Q: The target sequence ends in an isoleucine, a greasy side chain at the very tip of the chain, which this antibody Fv meets with both VH and VL. The target is a bacterial methylated-DNA--protein-cysteine methyltransferase, a DNA repair protein.

Target: MACARQLKEYFDGTRRHFDLPLGPRGTEFQLRVWEALTQIPYGQTRSYRDIALAIGKPTAVRAVGAANGRNPLPIVVPCHRVIGSDGSLTGFAGGLEAKTRLLQLEGSLI

Starting Fv: VH: QVQLQESGPGLVKPSETLSLTCTVSGGSSSSSTYYYGWIRQPPGKGLEWIGSIFDGVSPNYNPSLKSRVTISVDTSKNQFSLKMNSMTAADTAVYYCAREEIRTDTPSLREPGETELYWGQGTLVTVSS VL: QSALTQPPSVSGAPGQRVAISCTGSSANILNRNNVHWYQQLPRTAPKLLIYGNDKRPSGVPDRFSGSQSGTSASLVITGLQPEDEADYFCQSLDRSTFSPVFGTGTKVTVL

Predicted starting complex, target first:
Amino acid sequence: MACARQLKEYFDGTRRHFDLPLGPRGTEFQLRVWEALTQIPYGQTRSYRDIALAIGKPTAVRAVGAANGRNPLPIVVPCHRVIGSDGSLTGFAGGLEAKTRLLQLEGSLI
Amino acid sequence: QVQLQESGPGLVKPSETLSLTCTVSGGSSSSSTYYYGWIRQPPGKGLEWIGSIFDGVSPNYNPSLKSRVTISVDTSKNQFSLKMNSMTAADTAVYYCAREEIRTDTPSLREPGETELYWGQGTLVTVSS
Amino acid sequence: QSALTQPPSVSGAPGQRVAISCTGSSANILNRNNVHWYQQLPRTAPKLLIYGNDKRPSGVPDRFSGSQSGTSASLVITGLQPEDEADYFCQSLDRSTFSPVFGTGTKVTVL
């Protein structure tokens, strides 16, 4: 069961959910953020504040943004589905380009 | 009620640069992420996507136009713009600006999956000597 | 270059059902992809009519419906009314260029 096969299926439009054993390494806070990201359905988005609320840390929006930017498994853990101001330096330049393309694939209109 | 309005010259000489501005007015001050785009329609013909820019940072252009198109955003003025170099008669068209709001799907904010897309009324640009 | 092909025109009497097809030229467009539909009334800007294959924005009557199967999509108008006389465009993303592509357009005439 290859990650490369599921990613190809995602980009071909035949897969909207990943079925992979995930074991990313990180702090307890990072792991909670990344788990919350996996709950965002294909074609939907959340704000960084939404994620902070979901993990029970409503004042930690900037820290959520930093954790989102350090996601070790982009696409599979859908950090591109989180939008809005994060108060961090992440997601600038090439990171935002990939985010726009992935959001386009998932249903943005223009 | 969000409104978009194109402004710029209606006549451009061949080989010159078209410069259009779209002004966004109305609407809420809510925190949102936007695609800002330009679409054109030659008289009596179909729609052609020119390009868009996500959140003012990374533009994406129609490959057939990419070499001569620039899209930019000035959020302090609620404006975004199109520049298109080397205009020819084939570029005569109605030019539309458009803005797509990427909405969050949280139950406390709005309905999941709802997308807001607004178009300007369009401006005819004629390329002629 | 990916393309979305529509019939140039369709017509129907008031109250009838009309369907507009949209066919993609390659596997990189339309197939298993989101298809959107726009209505363009005479001398006006296009208006989003259907998004994500089959969803209606608020304010769009339920006599408009969309569907997608394989390399083809369809917009159906039931209970055709005189104000439905317009041009209709499908749209999908070309996955190879990340470019939105509009269909060739269909003029609906109400007889």

How should I read the results?

A: Every structure and outcome here is a computed prediction, and none is measured. Numbering runs sequentially along each chain. Each mutant is built on the best design so far, called the reference, and compared with it.

Q: What happens with VH Asn60Met, VL Tyr51Ile and VL Leu93Phe?

A: Predicted affinity decreases. In the reference, VL Leu93 rests against target Gln104 and Leu105, while the other two only graze the target. The mutant cannot be placed reliably, so the cause stays open.

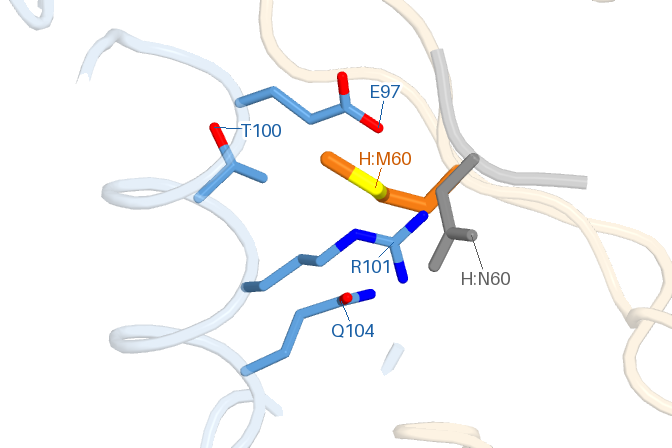
VH Asn60Met near target Arg101 and Gln104, with the old side chain gray, the new one orange and target residues blue. Each close-up shows one of several predicted models, with close polar atoms joined by dashes; some don't hold up in repeat predictions, and the text doesn't count them.

Q: And VH Tyr35Thr, Ser58Tyr and Ala98Phe?

A: They are expected to hurt. VH Tyr35 lies against target Thr100, Gln104, Ser108 and Ile110, and hydrogen-bonds to the Thr100 backbone. Threonine probably cannot span that surface, and VH Phe98 might crowd target Ile110, but there is no dependable mutant structure to check.

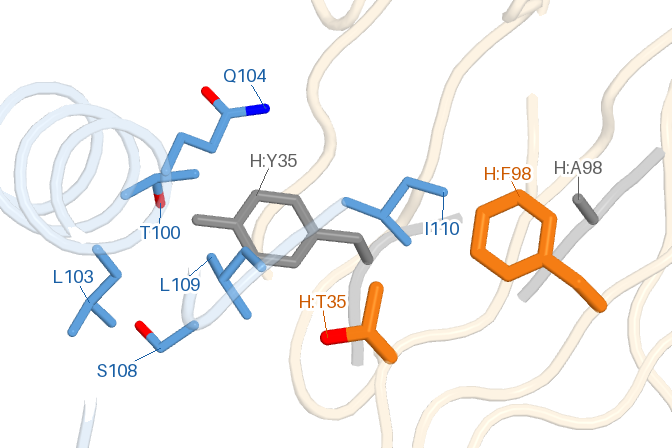
VH Tyr35Thr and Ala98Phe with target Thr100, Gln104 and Ile110.

Q: What about VH Arg103Gln with VL Asn34Thr, Leu93Phe and Arg95Trp?

A: This mutant comes out far behind in the prediction. VL Asn34 and Arg95 normally hydrogen-bond to the target backbone at Glu106 and Phe11, respectively. Losing those bonds while adding bulky rings could be costly, though the new arrangement is uncertain.

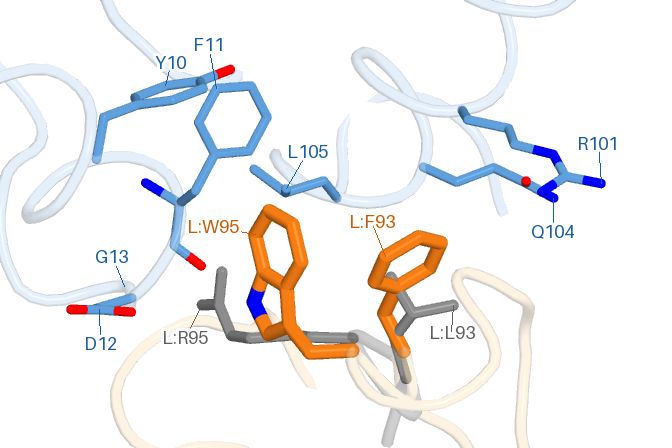
VL Arg95Trp and Leu93Phe with target Phe11, Asp12, Gln104 and Leu105.

Q: Suppose VH Tyr35Thr is paired with VL Leu93His?

A: Predicted affinity decreases sharply, and no trustworthy complex emerges. Both original residues touch target Gln104, so shrinking one and making the other more polar may undermine packing on the same helix.

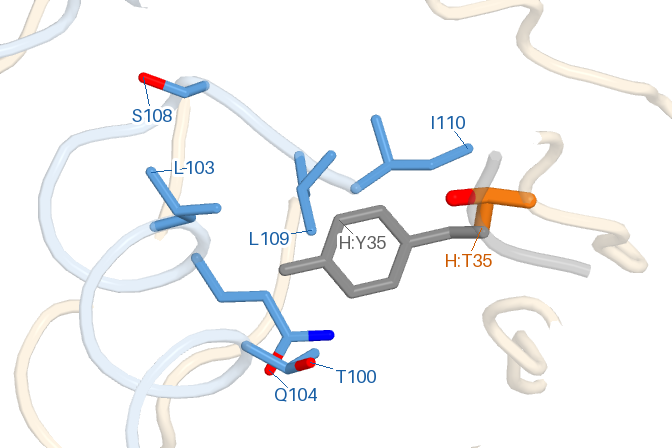
VH Tyr35Thr with target Thr100, Gln104, Ser108 and Ile110.

Q: How do VH Ser58Tyr, VH Thr106Asn and VL Arg95Tyr fare?

A: They come out behind in the prediction. VH Tyr58 gains packing against target Leu96 and Glu97, but VH Asn106 lets go of target Asp50. VL Tyr95 stays beside target Phe11 and Asp12 while giving up the backbone hydrogen bond and the contact with target Leu105. The losses apparently outweigh the gains.

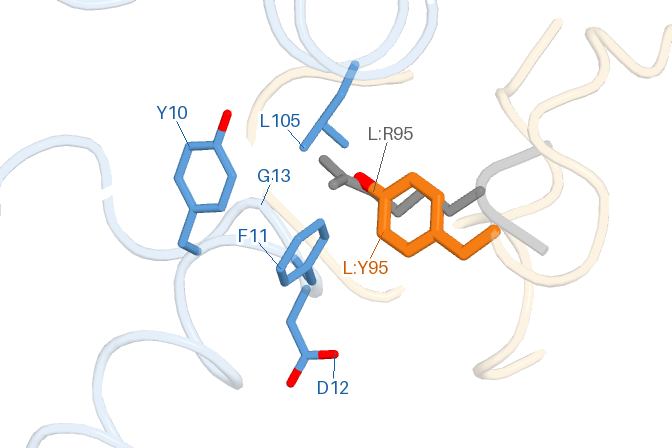
VL Arg95Tyr with target Phe11, Asp12 and Leu105.

Q: What do VH Glu100Arg and VL Arg95Met do?

A: They are expected to hurt badly. VH Glu100 hydrogen-bonds to the backbone of target Leu109 and Ile110, and arginine, longer and oppositely charged, is unlikely to do the same job. That is an inference, since the mutant's placement is unresolved and VL changes too.

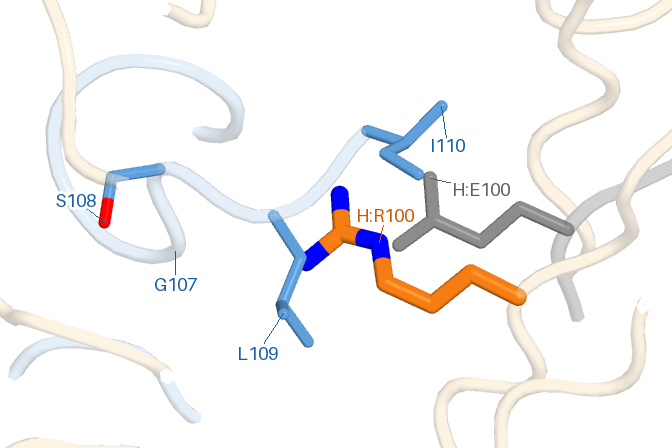
VH Glu100Arg with target Ser108, Leu109 and Ile110.

Q: And VH Arg103Met with VL Arg32Ile, His36Leu and Leu93Phe?

A: There is a large decrease in predicted affinity. In the reference, VL Arg32 lies along target Gly13 and Thr14, and VL His36 meets target Leu109. Greasier replacements may fit poorly, but without a reliable structure no single mutation takes the blame.

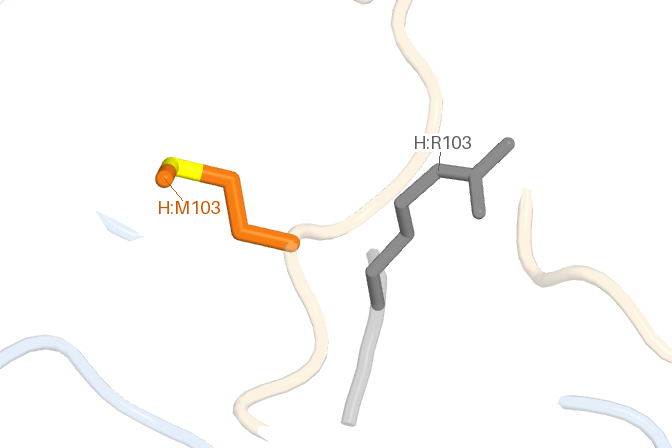
VH Arg103Met, with no target residue close enough to be drawn.

Q: What comes of VH Thr104His, VH Thr106His and VL Phe98Glu?

A: The set is expected to hurt. The small threonines fit against target Arg46, Ser47, Ile83 and Asp50, while VL Phe98 leans on target Arg101. Glutamate might seem a natural partner for that arginine, but it sacrifices the ring. The modelled complex is too uncertain to say what matters.

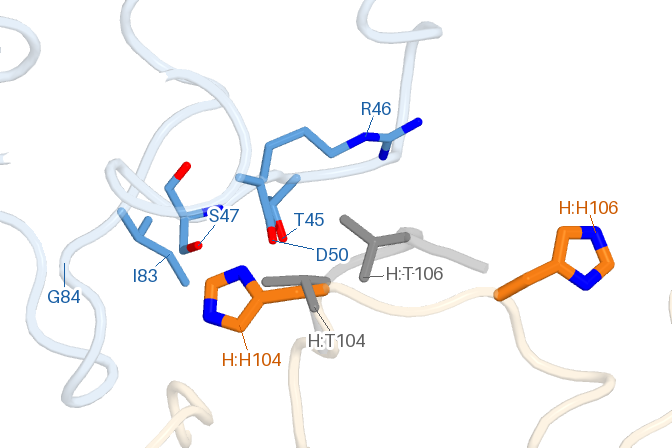
VH Thr104His and Thr106His with target Arg46, Ser47, Asp50 and Ile83.

Q: What about VH Thr106Val and Leu117Ile?

A: Predicted affinity increases, making this the new reference. VH Val106 trades a hydroxyl for a methyl, settles against target Arg46 and bonds through its backbone to target Asp50. Neighbouring VH Asp105 gains hydrogen bonds to target Ser47 and Asp50, although VH Thr33 loses its bond to target Gly84. VH Ile117 keeps the contacts with target Leu109 and Ile110. A better-seated CDR-H3 is plausible, but either mutation could be responsible.

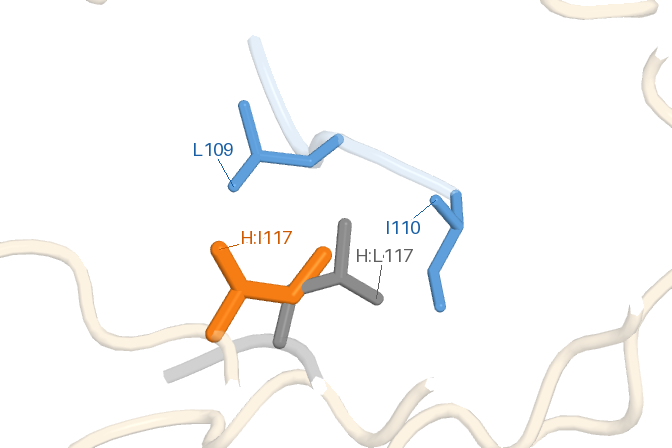
VH Leu117Ile with target Leu109 and Ile110.

Q: How do VH Arg103Ser, Val106Asn and Leu109Met compare?

A: The prediction puts them behind. VH Ser103 keeps its backbone bond to target Thr45, but VH Asn106 and Met109 make no lasting contact. VH Leu109 in the reference covers a broad target patch including Ala36, Arg46, Ile51 and Ala54, so this part of the loop seems to peel away. VH Asp105 also loses its new bonds.

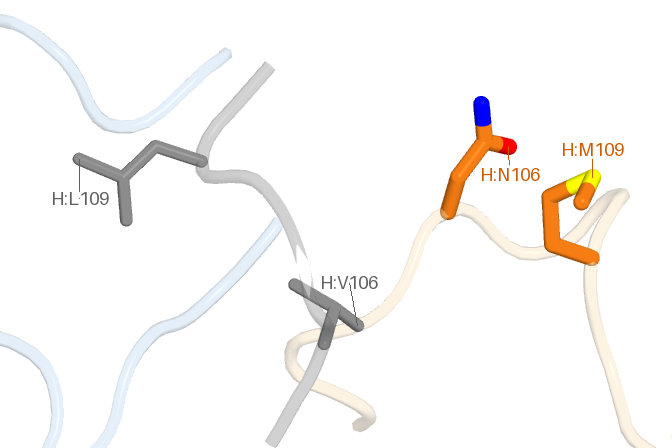
VH Leu109Met and Val106Asn, with the old binder laid onto the new pose and no target residue close enough to be drawn.

Q: And VH Ser31Arg, Thr33Gln, Tyr35Trp and Pro112Glu?

A: Together they are expected to help, and all four pass into the reference. VH Trp35 gives up tyrosine's hydrogen bond but keeps target Thr100, Ser108 and Ile110 and regains Gln104, suggesting that aromatic surface matters more than the hydroxyl. VH Glu112 now reaches target Pro41 and Gln44, VH Gln33 stays on target Ile83, and VH Arg31 has no stable partner. The credit cannot be divided.

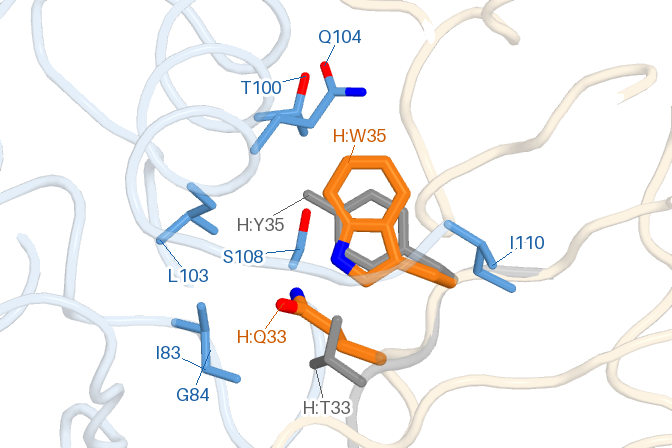
VH Tyr35Trp and Thr33Gln with target Ile83, Thr100, Gln104 and Ile110.

Q: What follows from VH Ile102Trp, VH Ser108Glu and VL Arg95Tyr?

A: Predicted affinity decreases steeply. VH Trp102 leaves target Ile83 for target Leu103 and Ser108, and VH Gln33 loses that isoleucine too, perhaps because the large ring shifts the fit. VL Tyr95 lacks arginine's bond to the target Asp12 backbone, and VH Glu108 finds no partner. New CDR-H1 contacts with target Asp86 evidently do not compensate.

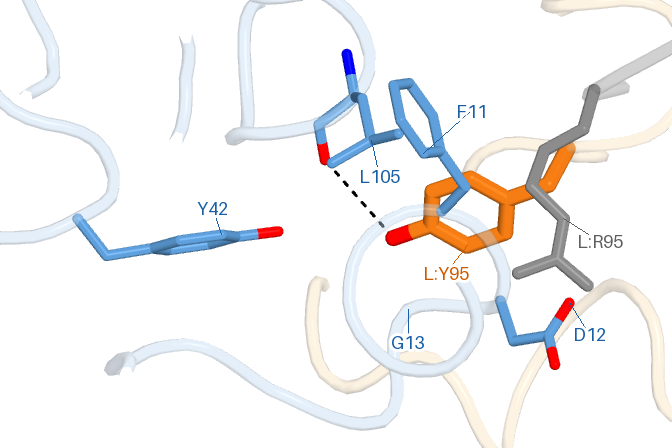
VL Arg95Tyr with target Asp12, Gly13 and Leu105.

Q: What about VH Ser29Ile, VH Pro107Leu and VL Arg95Leu?

A: This mutant comes out ahead in the prediction and becomes the reference. VL Leu95 still touches target Asp12, though it drops the hydrogen bond and the contact with target Leu105. VL Arg32 gains a backbone-to-backbone bond with target Gly13. Neither VH position holds the target before or after, so the contacts explain the gain only partly.

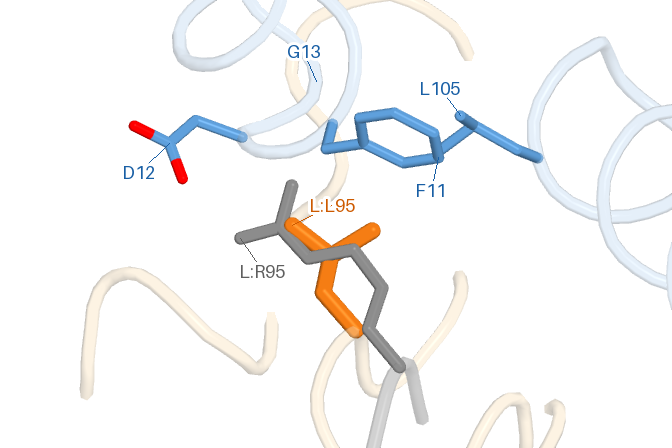
VL Arg95Leu with target Asp12, Gly13 and Leu105.

Q: And VH Ser32Ala, Gly37Ser, Phe54Gly and Pro59Leu?

A: These are expected to hurt a great deal. In the reference, VH Ser32 hydrogen-bonds to target Asp86, and VH Phe54 covers target Leu89 and Thr100. Removing the hydroxyl and the ring is a likely cause, though the mutant has no convincing placement.

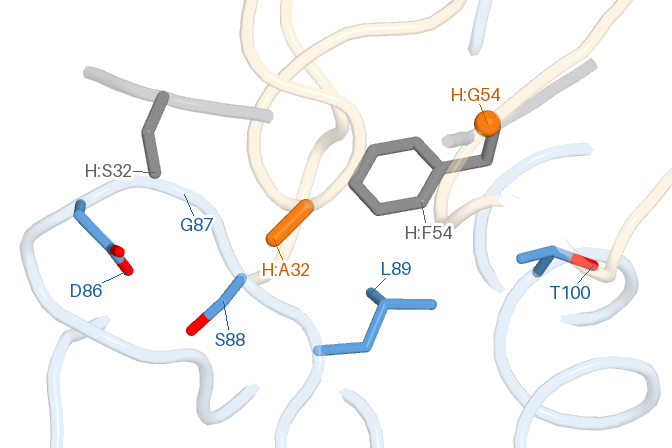
VH Ser32Ala and Phe54Gly laid onto the earlier design's pose, with target Asp86, Leu89 and Thr100.

Q: How do VH Gln33Leu, Glu100Leu and Asp105Ser fare with VL Arg32Thr?

A: They fall far behind in the prediction. VH Leu100 still touches target Ser108, Leu109 and Ile110, but its side chain cannot hydrogen-bond to their backbone. VH Ser105 loses the salt bridge to target Arg46. VH Leu33 moves to target Ile83 and Gly87, and VL Thr32 still bonds to target Gly13, so the lost polar links in CDR-H3 are the likelier explanation.

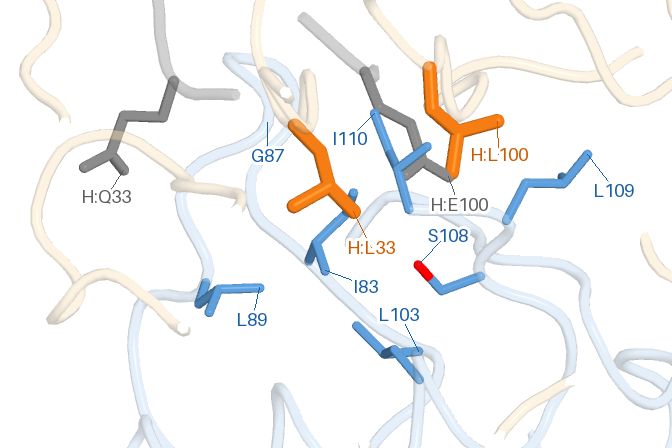
VH Glu100Leu and Gln33Leu with target Ile83, Gly87, Leu109 and Ile110.

Q: What happens with VH Arg103Asp and VL Pro100Thr?

A: Predicted affinity decreases greatly. VH Arg103 bonds through its backbone to target Thr45 and through its side chain to the target Gly107 backbone. The short, acidic aspartate keeps neither link. VL Thr100 only brushes target Ile110, where proline sits snugly. Either loss could matter.

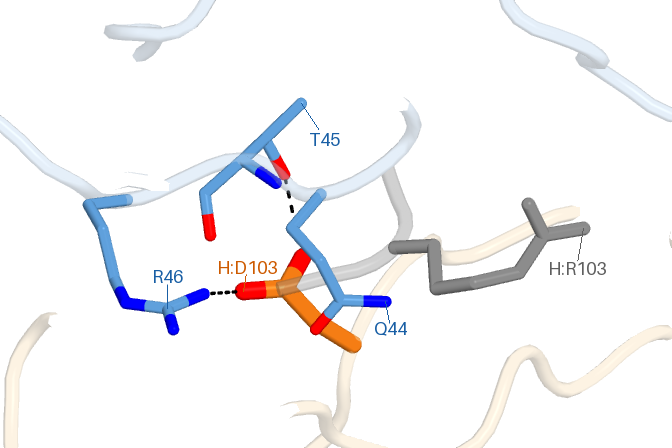
VH Arg103Asp with target Gln44, Thr45 and Arg46, the old binder laid onto the new pose.

Q: Which design is best overall?

A: The one carrying VH Ser29Ile, Ser31Arg, Thr33Gln, Tyr35Trp, Thr106Val, Pro107Leu, Pro112Glu and Leu117Ile, plus VL Arg95Leu. It comes out far ahead of the start in the prediction, with a confidently modelled interface.

Its sequence: VH: QVQLQESGPGLVKPSETLSLTCTVSGGSISRSQYWYGWIRQPPGKGLEWIGSIFDGVSPNYNPSLKSRVTISVDTSKNQFSLKMNSMTAADTAVYYCAREEIRTDVLSLREEGETEIYWGQGTLVTVSS VL: QSALTQPPSVSGAPGQRVAISCTGSSANILNRNNVHWYQQLPRTAPKLLIYGNDKRPSGVPDRFSGSQSGTSASLVITGLQPEDEADYFCQSLDLSTFSPVFGTGTKVTVL

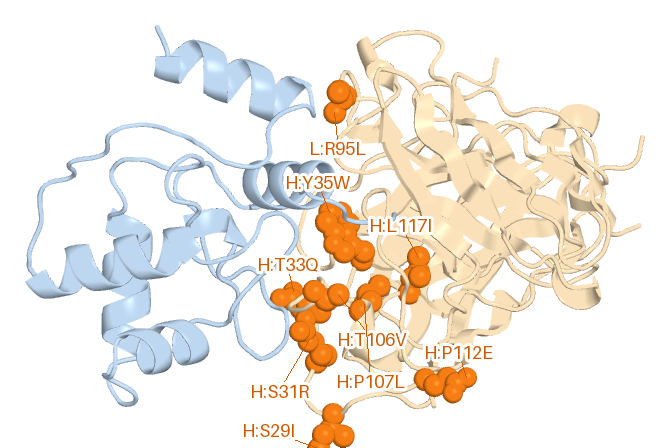
The whole final complex, with the target pale blue, the binder pale orange and side chains that differ from the start as orange spheres.

Q: So what does this target want from a binder?

A: The predictions favor both greasy and polar contacts around target Leu109 and Ile110. VH Trp35, VH Ile117, VL His36 and VL Pro100 supply packing, while VH Glu100, VH Ser52 and VL Gln91 hydrogen-bond to the backbone. Along the adjoining target helix, they favor aromatics at VH 35, VH 54 and VL 98, with leucine at VL 93.

Near target Thr45 and Arg46, the preferred CDR-H3 has isoleucine at 102, arginine at 103 and aspartate at 105. Valine at VH 106 belongs to a favored pair, though it has no firm contact in the final model. At the edges, VH Ser32 bonds to target Asp86, and VL Asn33 and Asn34 bond to target Tyr42.

The predictions disfavor mutants that shrink VH 35 or 54, replace VH Glu100 or Arg103, or put rings at VH 102, VL 93 or VL 95. Every mutant combines several mutations, so each of these preferences remains an inference.